The target is the TrpR-related protein YerC/YecD from Bacillota, or possibly one domain of it: MCAKRSGDPAIEQLLEAIIKLQSIEECYDFFEELTTPKELQALSQRLEVAKLLLNGNTYMEIEAETGASTAIISRVKRILHNGNGSYRLMLNRLEQQSQ

The starting binder is an antibody Fv: VH: QVQLVQSGAEVKKPGSSVKVSCKASGGRLFNNPISWVRQAPGQGLEWMGWITPSNGRTNYAQKFQGRVIITADESSNTAYMELNSLKSEDTAVYYCAKPGIPLEYDPSGGSLGYSIIWGQGTMVTVSS VL: DIVLTQTPLSLPVSLGDQASISCRSSQSLVDSDGDSYLHWYLQKPGQSPKLLIYKASNRHSGVPDRFSGSGSGTDFTLKISRVEAEDLGVYFCSQHVSGFVYTFGAGTKLELK

This is the structural model for those sequences.
Amino acid sequence: MCAKRSGDPAIEQLLEAIIKLQSIEECYDFFEELTTPKELQALSQRLEVAKLLLNGNTYMEIEAETGASTAIISRVKRILHNGNGSYRLMLNRLEQQSQ
Amino acid sequence: QVQLVQSGAEVKKPGSSVKVSCKASGGRLFNNPISWVRQAPGQGLEWMGWITPSNGRTNYAQKFQGRVIITADESSNTAYMELNSLKSEDTAVYYCAKPGIPLEYDPSGGSLGYSIIWGQGTMVTVSS
Amino acid sequence: DIVLTQTPLSLPVSLGDQASISCRSSQSLVDSDGDSYLHWYLQKPGQSPKLLIYKASNRHSGVPDRFSGSGSGTDFTLKISRVEAEDLGVYFCSQHVSGFVYTFGAGTKLELK
Repeated sequence: MCAKRSGDPAIEQLLEAIIKLQSIEECYDFFEELTTPKELQALSQRLEVAKLLLNGNTYMEIEAETGASTAIISRVKRILHNGNGSYRLMLNRLEQQSQ
Repeated sequence: QVQLVQSGAEVKKPGSSVKVSCKASGGRLFNNPISWVRQAPGQGLEWMGWITPSNGRTNYAQKFQGRVIITADESSNTAYMELNSLKSEDTAVYYCAKPGIPLEYDPSGGSLGYSIIWGQGTMVTVSS
Repeated sequence: DIVLTQTPLSLPVSLGDQASISCRSSQSLVDSDGDSYLHWYLQKPGQSPKLLIYKASNRHSGVPDRFSGSGSGTDFTLKISRVEAEDLGVYFCSQHVSGFVYTFGAGTKLELK
């Protein structure tokens, strides 16, 4: 049982639904209905930016690979530095996942 | 921990081609760019190119443009480097390398950390 | 391409000596984030390179305190305060600030006198 963080039950309901997804196919189906293509692309872009920053890539390389603006890259870098470590945790889990 | 395991040593004649494999274990290739680097005996390291396995995008060092083909197969979790028109000067150990995700960093230094994983190397000998 | 010039190419030492290795770049290695994208590796015979210092001055996890990196822009130095037998091998600097092109120094062989 997750500890409540925000007090907004609608946000907590969304997070509980996400936790219940059981396959990449279910994720595709749910996020396709939940988000616009632009919203999903923006979320995926931020995750890719975080990965490339942690891989040691330069801003120039990240802009070329992702199309992200310098402002987005700088914001993600600051979160990686000062945030709660969730990007690092999830990207490490993805990298260490076996086939 | 993610490991990169490369194919075995090869002996080739001038004018032929070689294809070296690099298989990831304990993790997946498709989320990280993969570089190929070679080292001639007693010499320094020479970067050849990279591939991003998830989208197949490549970038080759100008010296190798037109002779090198870097590919990846997501289903087998393996990257490949093919070098064509081999010469004796291509005798070298060939390495694959990929970045990792660092878990530790020093926030006072302004750095996010850095991690890189190397394969064990593949000796390719080109002789007549 | 950016050229990295290492000096010296061979550095004979006695155990316990301080060692200093220089890497000079033909162009600045500073990216728009302010970091210098210069890394140091140690390669022992028959082994793959091992990362020691990343972005000029940051020790990689598990690297002893006797290793330190300094410098910014075009001039960089790796120092070993007290050389131990396990430190012998070839040291390389490397960069990737110019985007998709990576280069390496020629190497410095740290060896016993």

Binder residues are marked HC (heavy chain) or LC (light chain), unmarked residues belong to the target, and numbering runs sequentially along each chain. Every structure here is computed, as is every gain, loss or tie in binding; nothing is measured.

The site is mostly helical. HC CDR3 lies across Leu53, Leu54, Leu80 and Leu91, while LC CDR1 meets the loop at Asn57 and Thr58. Charged residues, including Glu61, Glu65, Lys77, Arg88 and Glu95, complete the surface.

What does LC Tyr102Asp do to a CDR3 position that only grazes Asn57 and Glu61? Predicted binding is about the same, so the starting design remains the incumbent, our best so far. The aspartate finds no lasting partner, and the ring was probably contributing little.

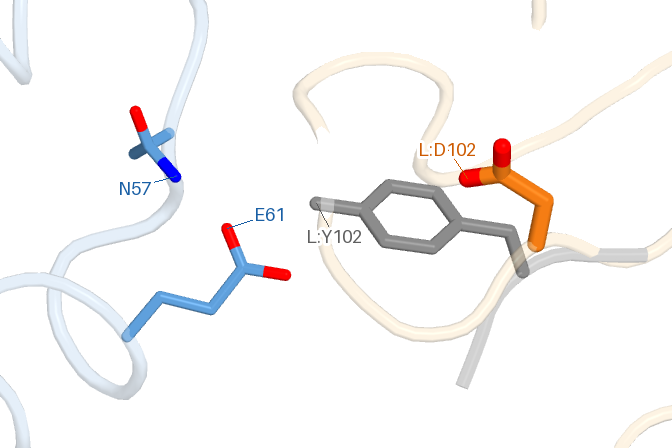
LC Tyr102Asp near Asn57 and Glu61, with the old side chain gray, the new one orange and target residues blue. In every panel, a dashed line is a polar contact in that particular model; the discussion ignores those that don't recur across predictions.

How about pairing HC Pro33Arg with HC Leu112Ile? The CDR1 proline brushes Asn55; the CDR3 leucine rests against Leu53, Lys77, Leu80 and His81, its backbone hydrogen-bonded to Arg88. This mutant is predicted to bind far more tightly and becomes the incumbent.

The arginine forms salt bridges with Glu61 and Glu65. The isoleucine keeps the leucine's contacts and adds Leu54, while the HC Pro107 backbone gains a bond to His81. Both charge pairing and a snugger hydrophobic fit are plausible causes, but their shares cannot be separated.

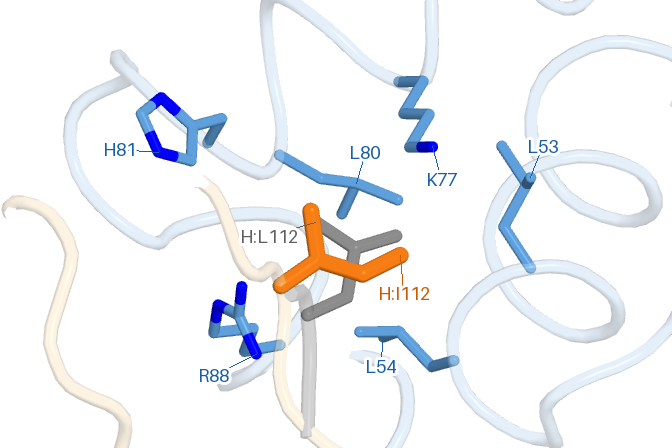
HC Leu112Ile among Leu53, Leu54, Lys77, Leu80, His81 and Arg88.

What follows from HC Ile101Asp with HC Ile112Phe? The first isoleucine touches Leu54, Leu91 and Asn92, and the second fills the niche just described. The mutant is predicted to bind far more weakly, and no reliable pose emerges. A charge against leucines could be costly, as could a large ring in a tight space.

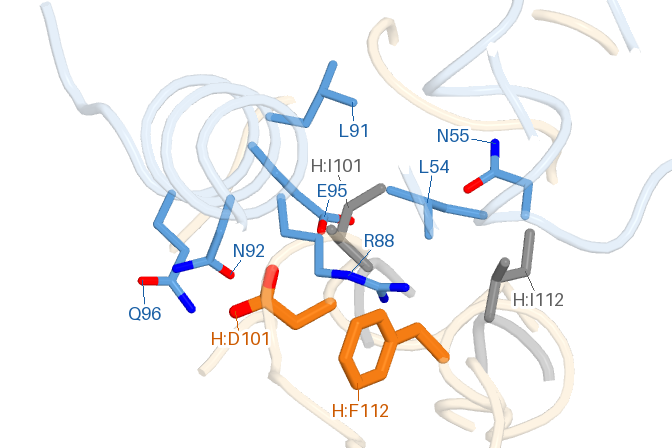
HC Ile101Asp and HC Ile112Phe overlaid on the earlier design's pose, near Leu54, Arg88, Leu91 and Asn92.

Do HC Pro107Ser and LC Gly99Lys make a difference? Both lie in CDR3 loops, where the proline's backbone bonds to His81 and the glycine skims Thr58, Met60 and Glu61. Computed binding hardly moves, and neither is kept. Serine preserves the backbone bond, while lysine has no steady partner. New hydrogen bonds from HC Tyr105 to Arg88 and LC His96 to Gly56 bring no evident benefit.

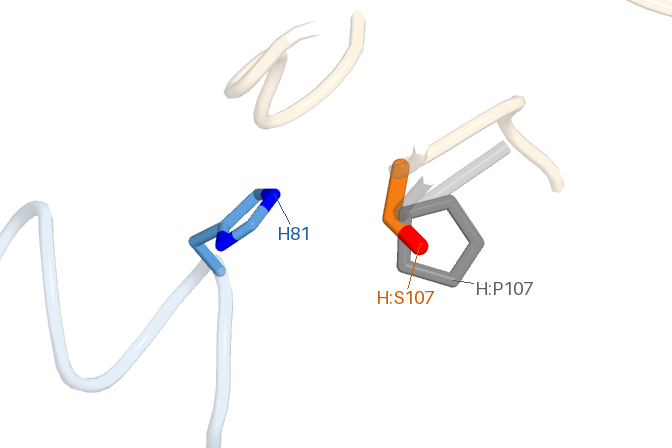
HC Pro107Ser beside His81.

What if HC Ile112Asp puts an acid where isoleucine meets Leu53, Leu54, Lys77, Leu80 and His81? The mutant is predicted to bind more weakly. Aspartate hydrogen-bonds to His81 and retains the backbone bond to Arg88, but the packing disappears. A polar bond probably cannot repay the loss of hydrophobic contact and the cost of stripping water from a charge.

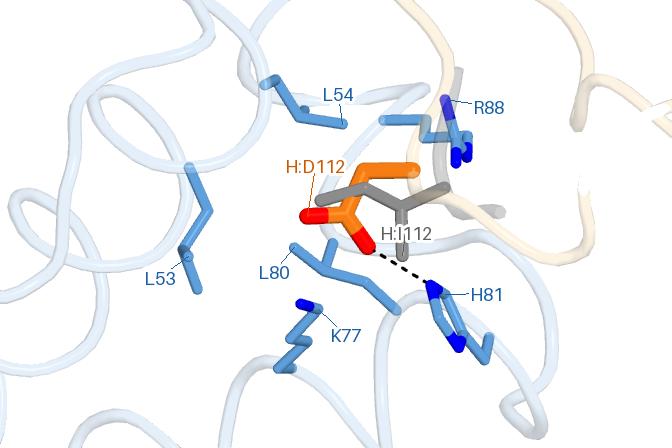
HC Ile112Asp with Leu53, Leu54, Lys77, Leu80, His81 and Arg88.

Does length matter in LC Asp33Glu, where the CDR1 aspartate touches Tyr59 and forms a salt bridge with Lys77? The prediction is essentially unchanged, and the incumbent stays. Glutamate keeps the Tyr59 contact but loses the bridge. An unfavorable approach between LC Lys55 and Lys77 also disappears, perhaps compensating.

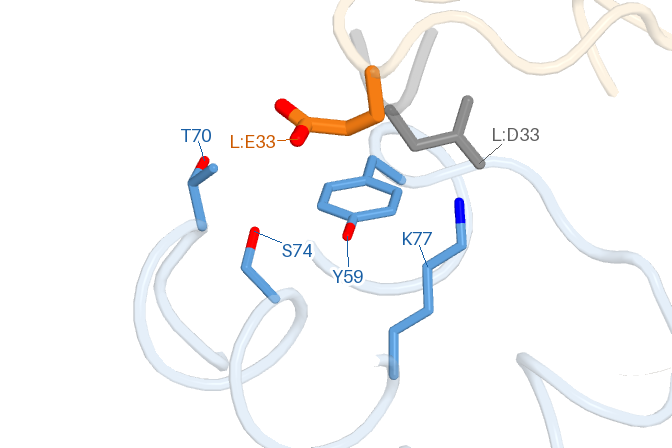
LC Asp33Glu with Tyr59, Thr70, Ser74 and Lys77.

How does HC Asn31Phe fare, given that this CDR1 asparagine makes a backbone bond to Lys51? It is predicted to bind more tightly and is carried forward. The bond survives, and the ring settles against Lys51, Leu91, Leu94 and Glu95, likely covering both the leucines and the carbon stems of the charged residues. Nearby, HC Arg28 gains a bond to the Leu94 backbone.

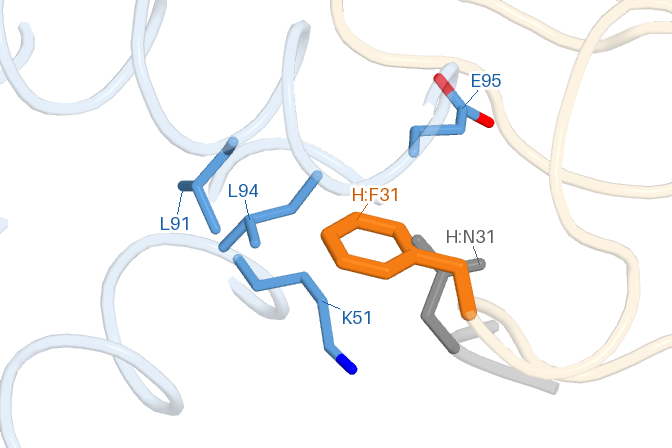
HC Asn31Phe with Lys51, Leu91, Leu94 and Glu95.

And LC Tyr37Lys, replacing a CDR1 ring that leans on Thr58? This mutant is predicted to bind far more weakly and cannot be placed on the target with confidence. Any explanation is tentative, but a flexible, charged chain may be a poor substitute for a broad ring against this loop.

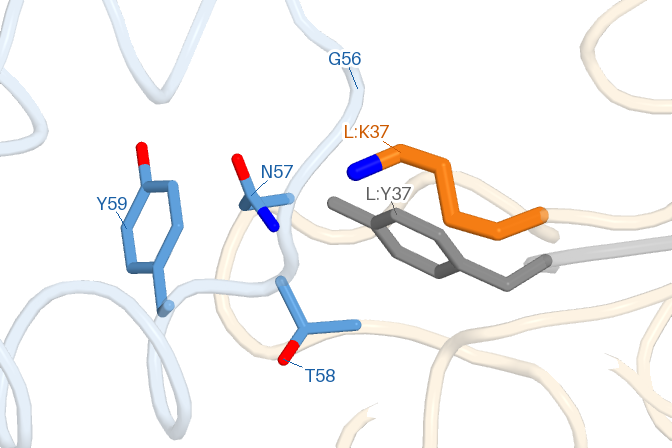
LC Tyr37Lys overlaid on the earlier design's pose, beside Gly56, Asn57, Thr58 and Tyr59.

What comes of HC Thr52Asn, at a CDR2 position with no stable target contact? Tighter binding is predicted, making this the new incumbent. The asparagine hydrogen-bonds to Glu65, probably because its amide reaches farther than threonine's hydroxyl. HC Arg33 gives up its Glu61 bridge, while the backbones of LC Val97 and LC Phe100 gain bonds to Thr58 and Glu61, respectively.

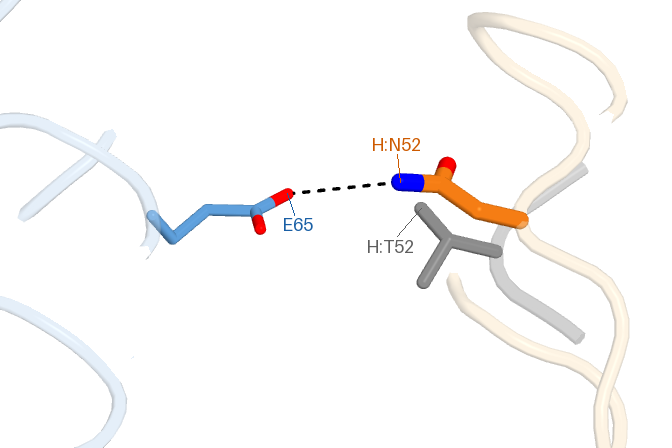
HC Thr52Asn beside Glu65.

What happens with LC Phe100Ser? This CDR3 ring lies against Asn57, Glu61 and Glu65. The mutant is predicted to bind more weakly. Serine scarcely reaches Glu61, and LC Val97 loses its bond to Thr58. The HC Arg33 bridge to Glu61 returns, but apparently cannot replace the ring's packing.

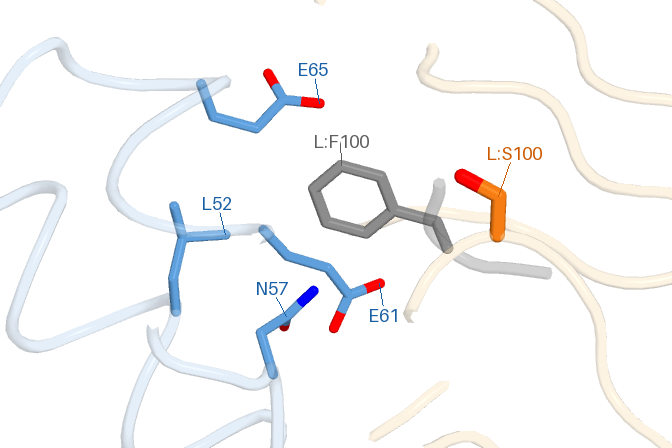
LC Phe100Ser with Leu52, Asn57, Glu61 and Glu65.

Suppose LC Phe100Ser comes with LC Val97Leu, altering the valine whose backbone bonds to Thr58? Again, predicted binding is weaker than the incumbent's. Serine now hydrogen-bonds to Glu61, but leucine only brushes Thr58. The missing ring may be the common problem.

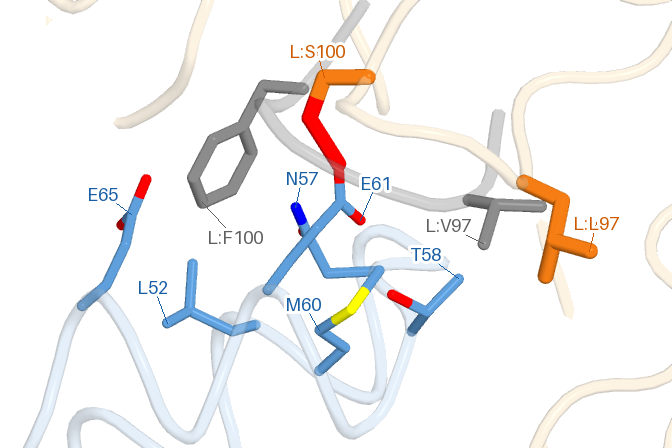
LC Val97Leu and LC Phe100Ser near Asn57, Thr58, Glu61 and Glu65.

What is the effect of HC Tyr114Phe, which takes the hydroxyl off a CDR3 ring resting on Asn55 and Gly56? Modelled binding holds level, and tyrosine stays. Phenylalanine makes the same contacts, suggesting that the ring does the work.

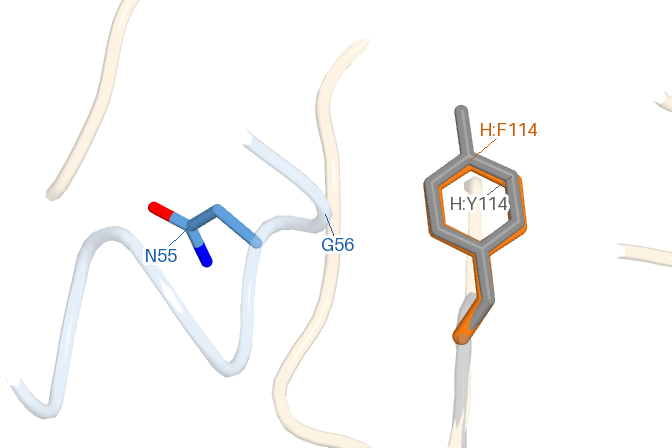
HC Tyr114Phe beside Asn55 and Gly56.

Where do HC Pro102Ile and LC Tyr37Gln lead? The CDR3 proline touches Leu54 and bonds through its backbone to Arg88, while the tyrosine covers Asn57 and Thr58. The mutant is predicted to bind more weakly. Isoleucine keeps the bond but loses Leu54, glutamine retains only Thr58, and HC Ile112 loses its own Arg88 bond. Either a looser loop or the absent aromatic ring could be responsible.

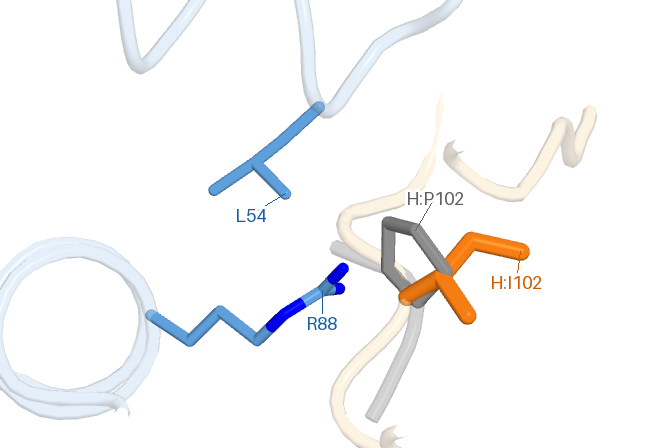
HC Pro102Ile with Leu54 and Arg88.

How do HC Gly110Ala and LC Ser98Tyr perform together? In their CDR3 loops, the glycine's backbone bonds to His81 and the serine grazes Met60 and Glu61. The prediction is roughly a tie, so the incumbent stands. Tyrosine meets Met60, alanine makes only glancing contact with His81, and HC Gly109 takes over the backbone bond. These shifts may be minor or may cancel.

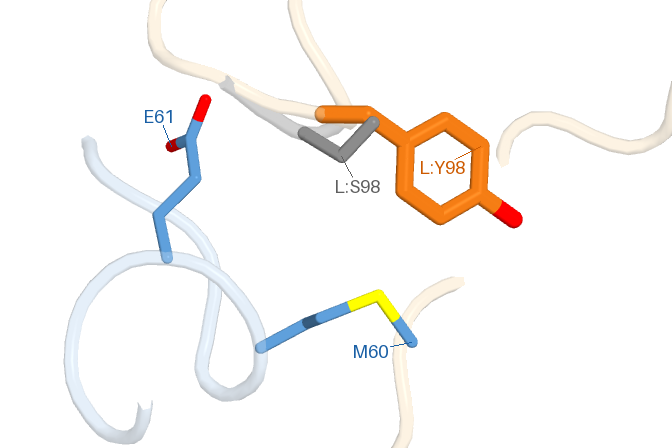
LC Ser98Tyr beside Met60 and Glu61.

What do HC Tyr114Trp and LC Phe100His bring, as each trades one ring for another? The tyrosine rests on Asn55 and Gly56, and the phenylalanine on Asn57, Glu61 and Glu65. This mutant is predicted to bind more weakly. Tryptophan exchanges the packing for a hydrogen bond to the Asn55 backbone, and histidine holds no lasting contact. The losses in the light chain resemble those of LC Phe100Ser, though either mutation could be to blame.

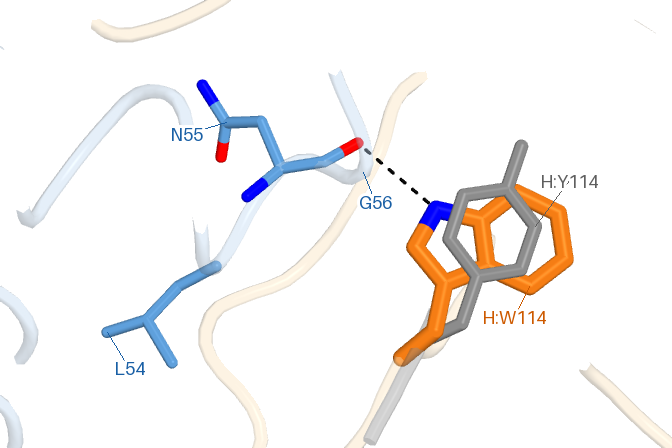
HC Tyr114Trp beside Leu54, Asn55 and Gly56.

What about LC Ser98Trp, at the serine that skims Met60 and Glu61? Weaker binding is predicted. Tryptophan reaches Met60 and Ala64, but HC Ile112 loses its Leu80 contact and Arg88 bond, and HC Leu103 leaves Asn92. Accommodating a ring bulkier than tyrosine may pull the heavy chain out of place.

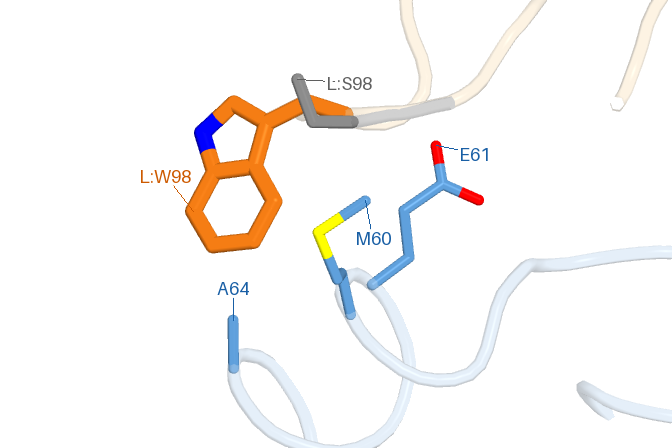
LC Ser98Trp with Met60, Glu61 and Ala64.

The best design overall carries HC Asn31Phe, HC Pro33Arg, HC Thr52Asn and HC Leu112Ile, and is predicted to bind far more tightly than the start. Its sequence is: VH: QVQLVQSGAEVKKPGSSVKVSCKASGGRLFFNRISWVRQAPGQGLEWMGWINPSNGRTNYAQKFQGRVIITADESSNTAYMELNSLKSEDTAVYYCAKPGIPLEYDPSGGSIGYSIIWGQGTMVTVSS VL: DIVLTQTPLSLPVSLGDQASISCRSSQSLVDSDGDSYLHWYLQKPGQSPKLLIYKASNRHSGVPDRFSGSGSGTDFTLKISRVEAEDLGVYFCSQHVSGFVYTFGAGTKLELK

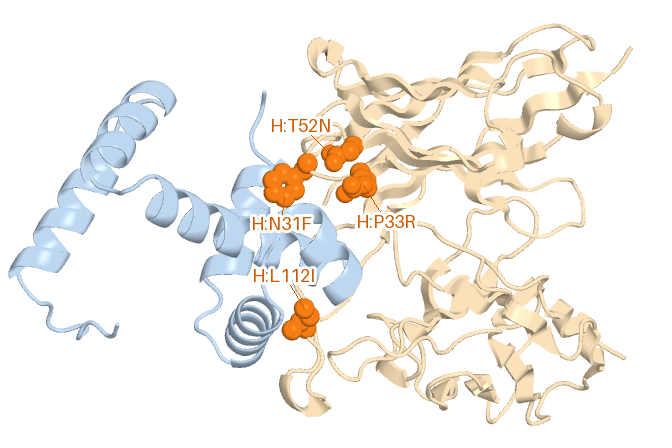
The final complex, with the target pale blue, the binder pale orange and the side chains that differ from the start as orange spheres.

For this target, the predictions favor a hydrophobic HC CDR3, with branched aliphatic side chains such as HC Ile101 and HC Ile112 against the leucines. They also favor aromatic rings around that core: HC Phe31 over Leu91 and Leu94, LC Tyr37 on Asn57 and Thr58, LC Phe100 by Glu61 and Glu65, and either tyrosine or phenylalanine at HC position 114. Glu65 appears best served by a hydrogen-bond donor at HC position 52 and perhaps a positive charge at HC position 33, although that arginine is never tested alone.

The predictions argue against an acid at HC position 112, polar replacements for LC Tyr37 or LC Phe100, and tryptophan at LC position 98. An acid at HC position 101 and larger side chains at HC positions 102, 112 and 114 are also suspect, on the evidence of paired mutations only. Throughout, a new hydrogen bond seems a poor trade for well-fitted packing.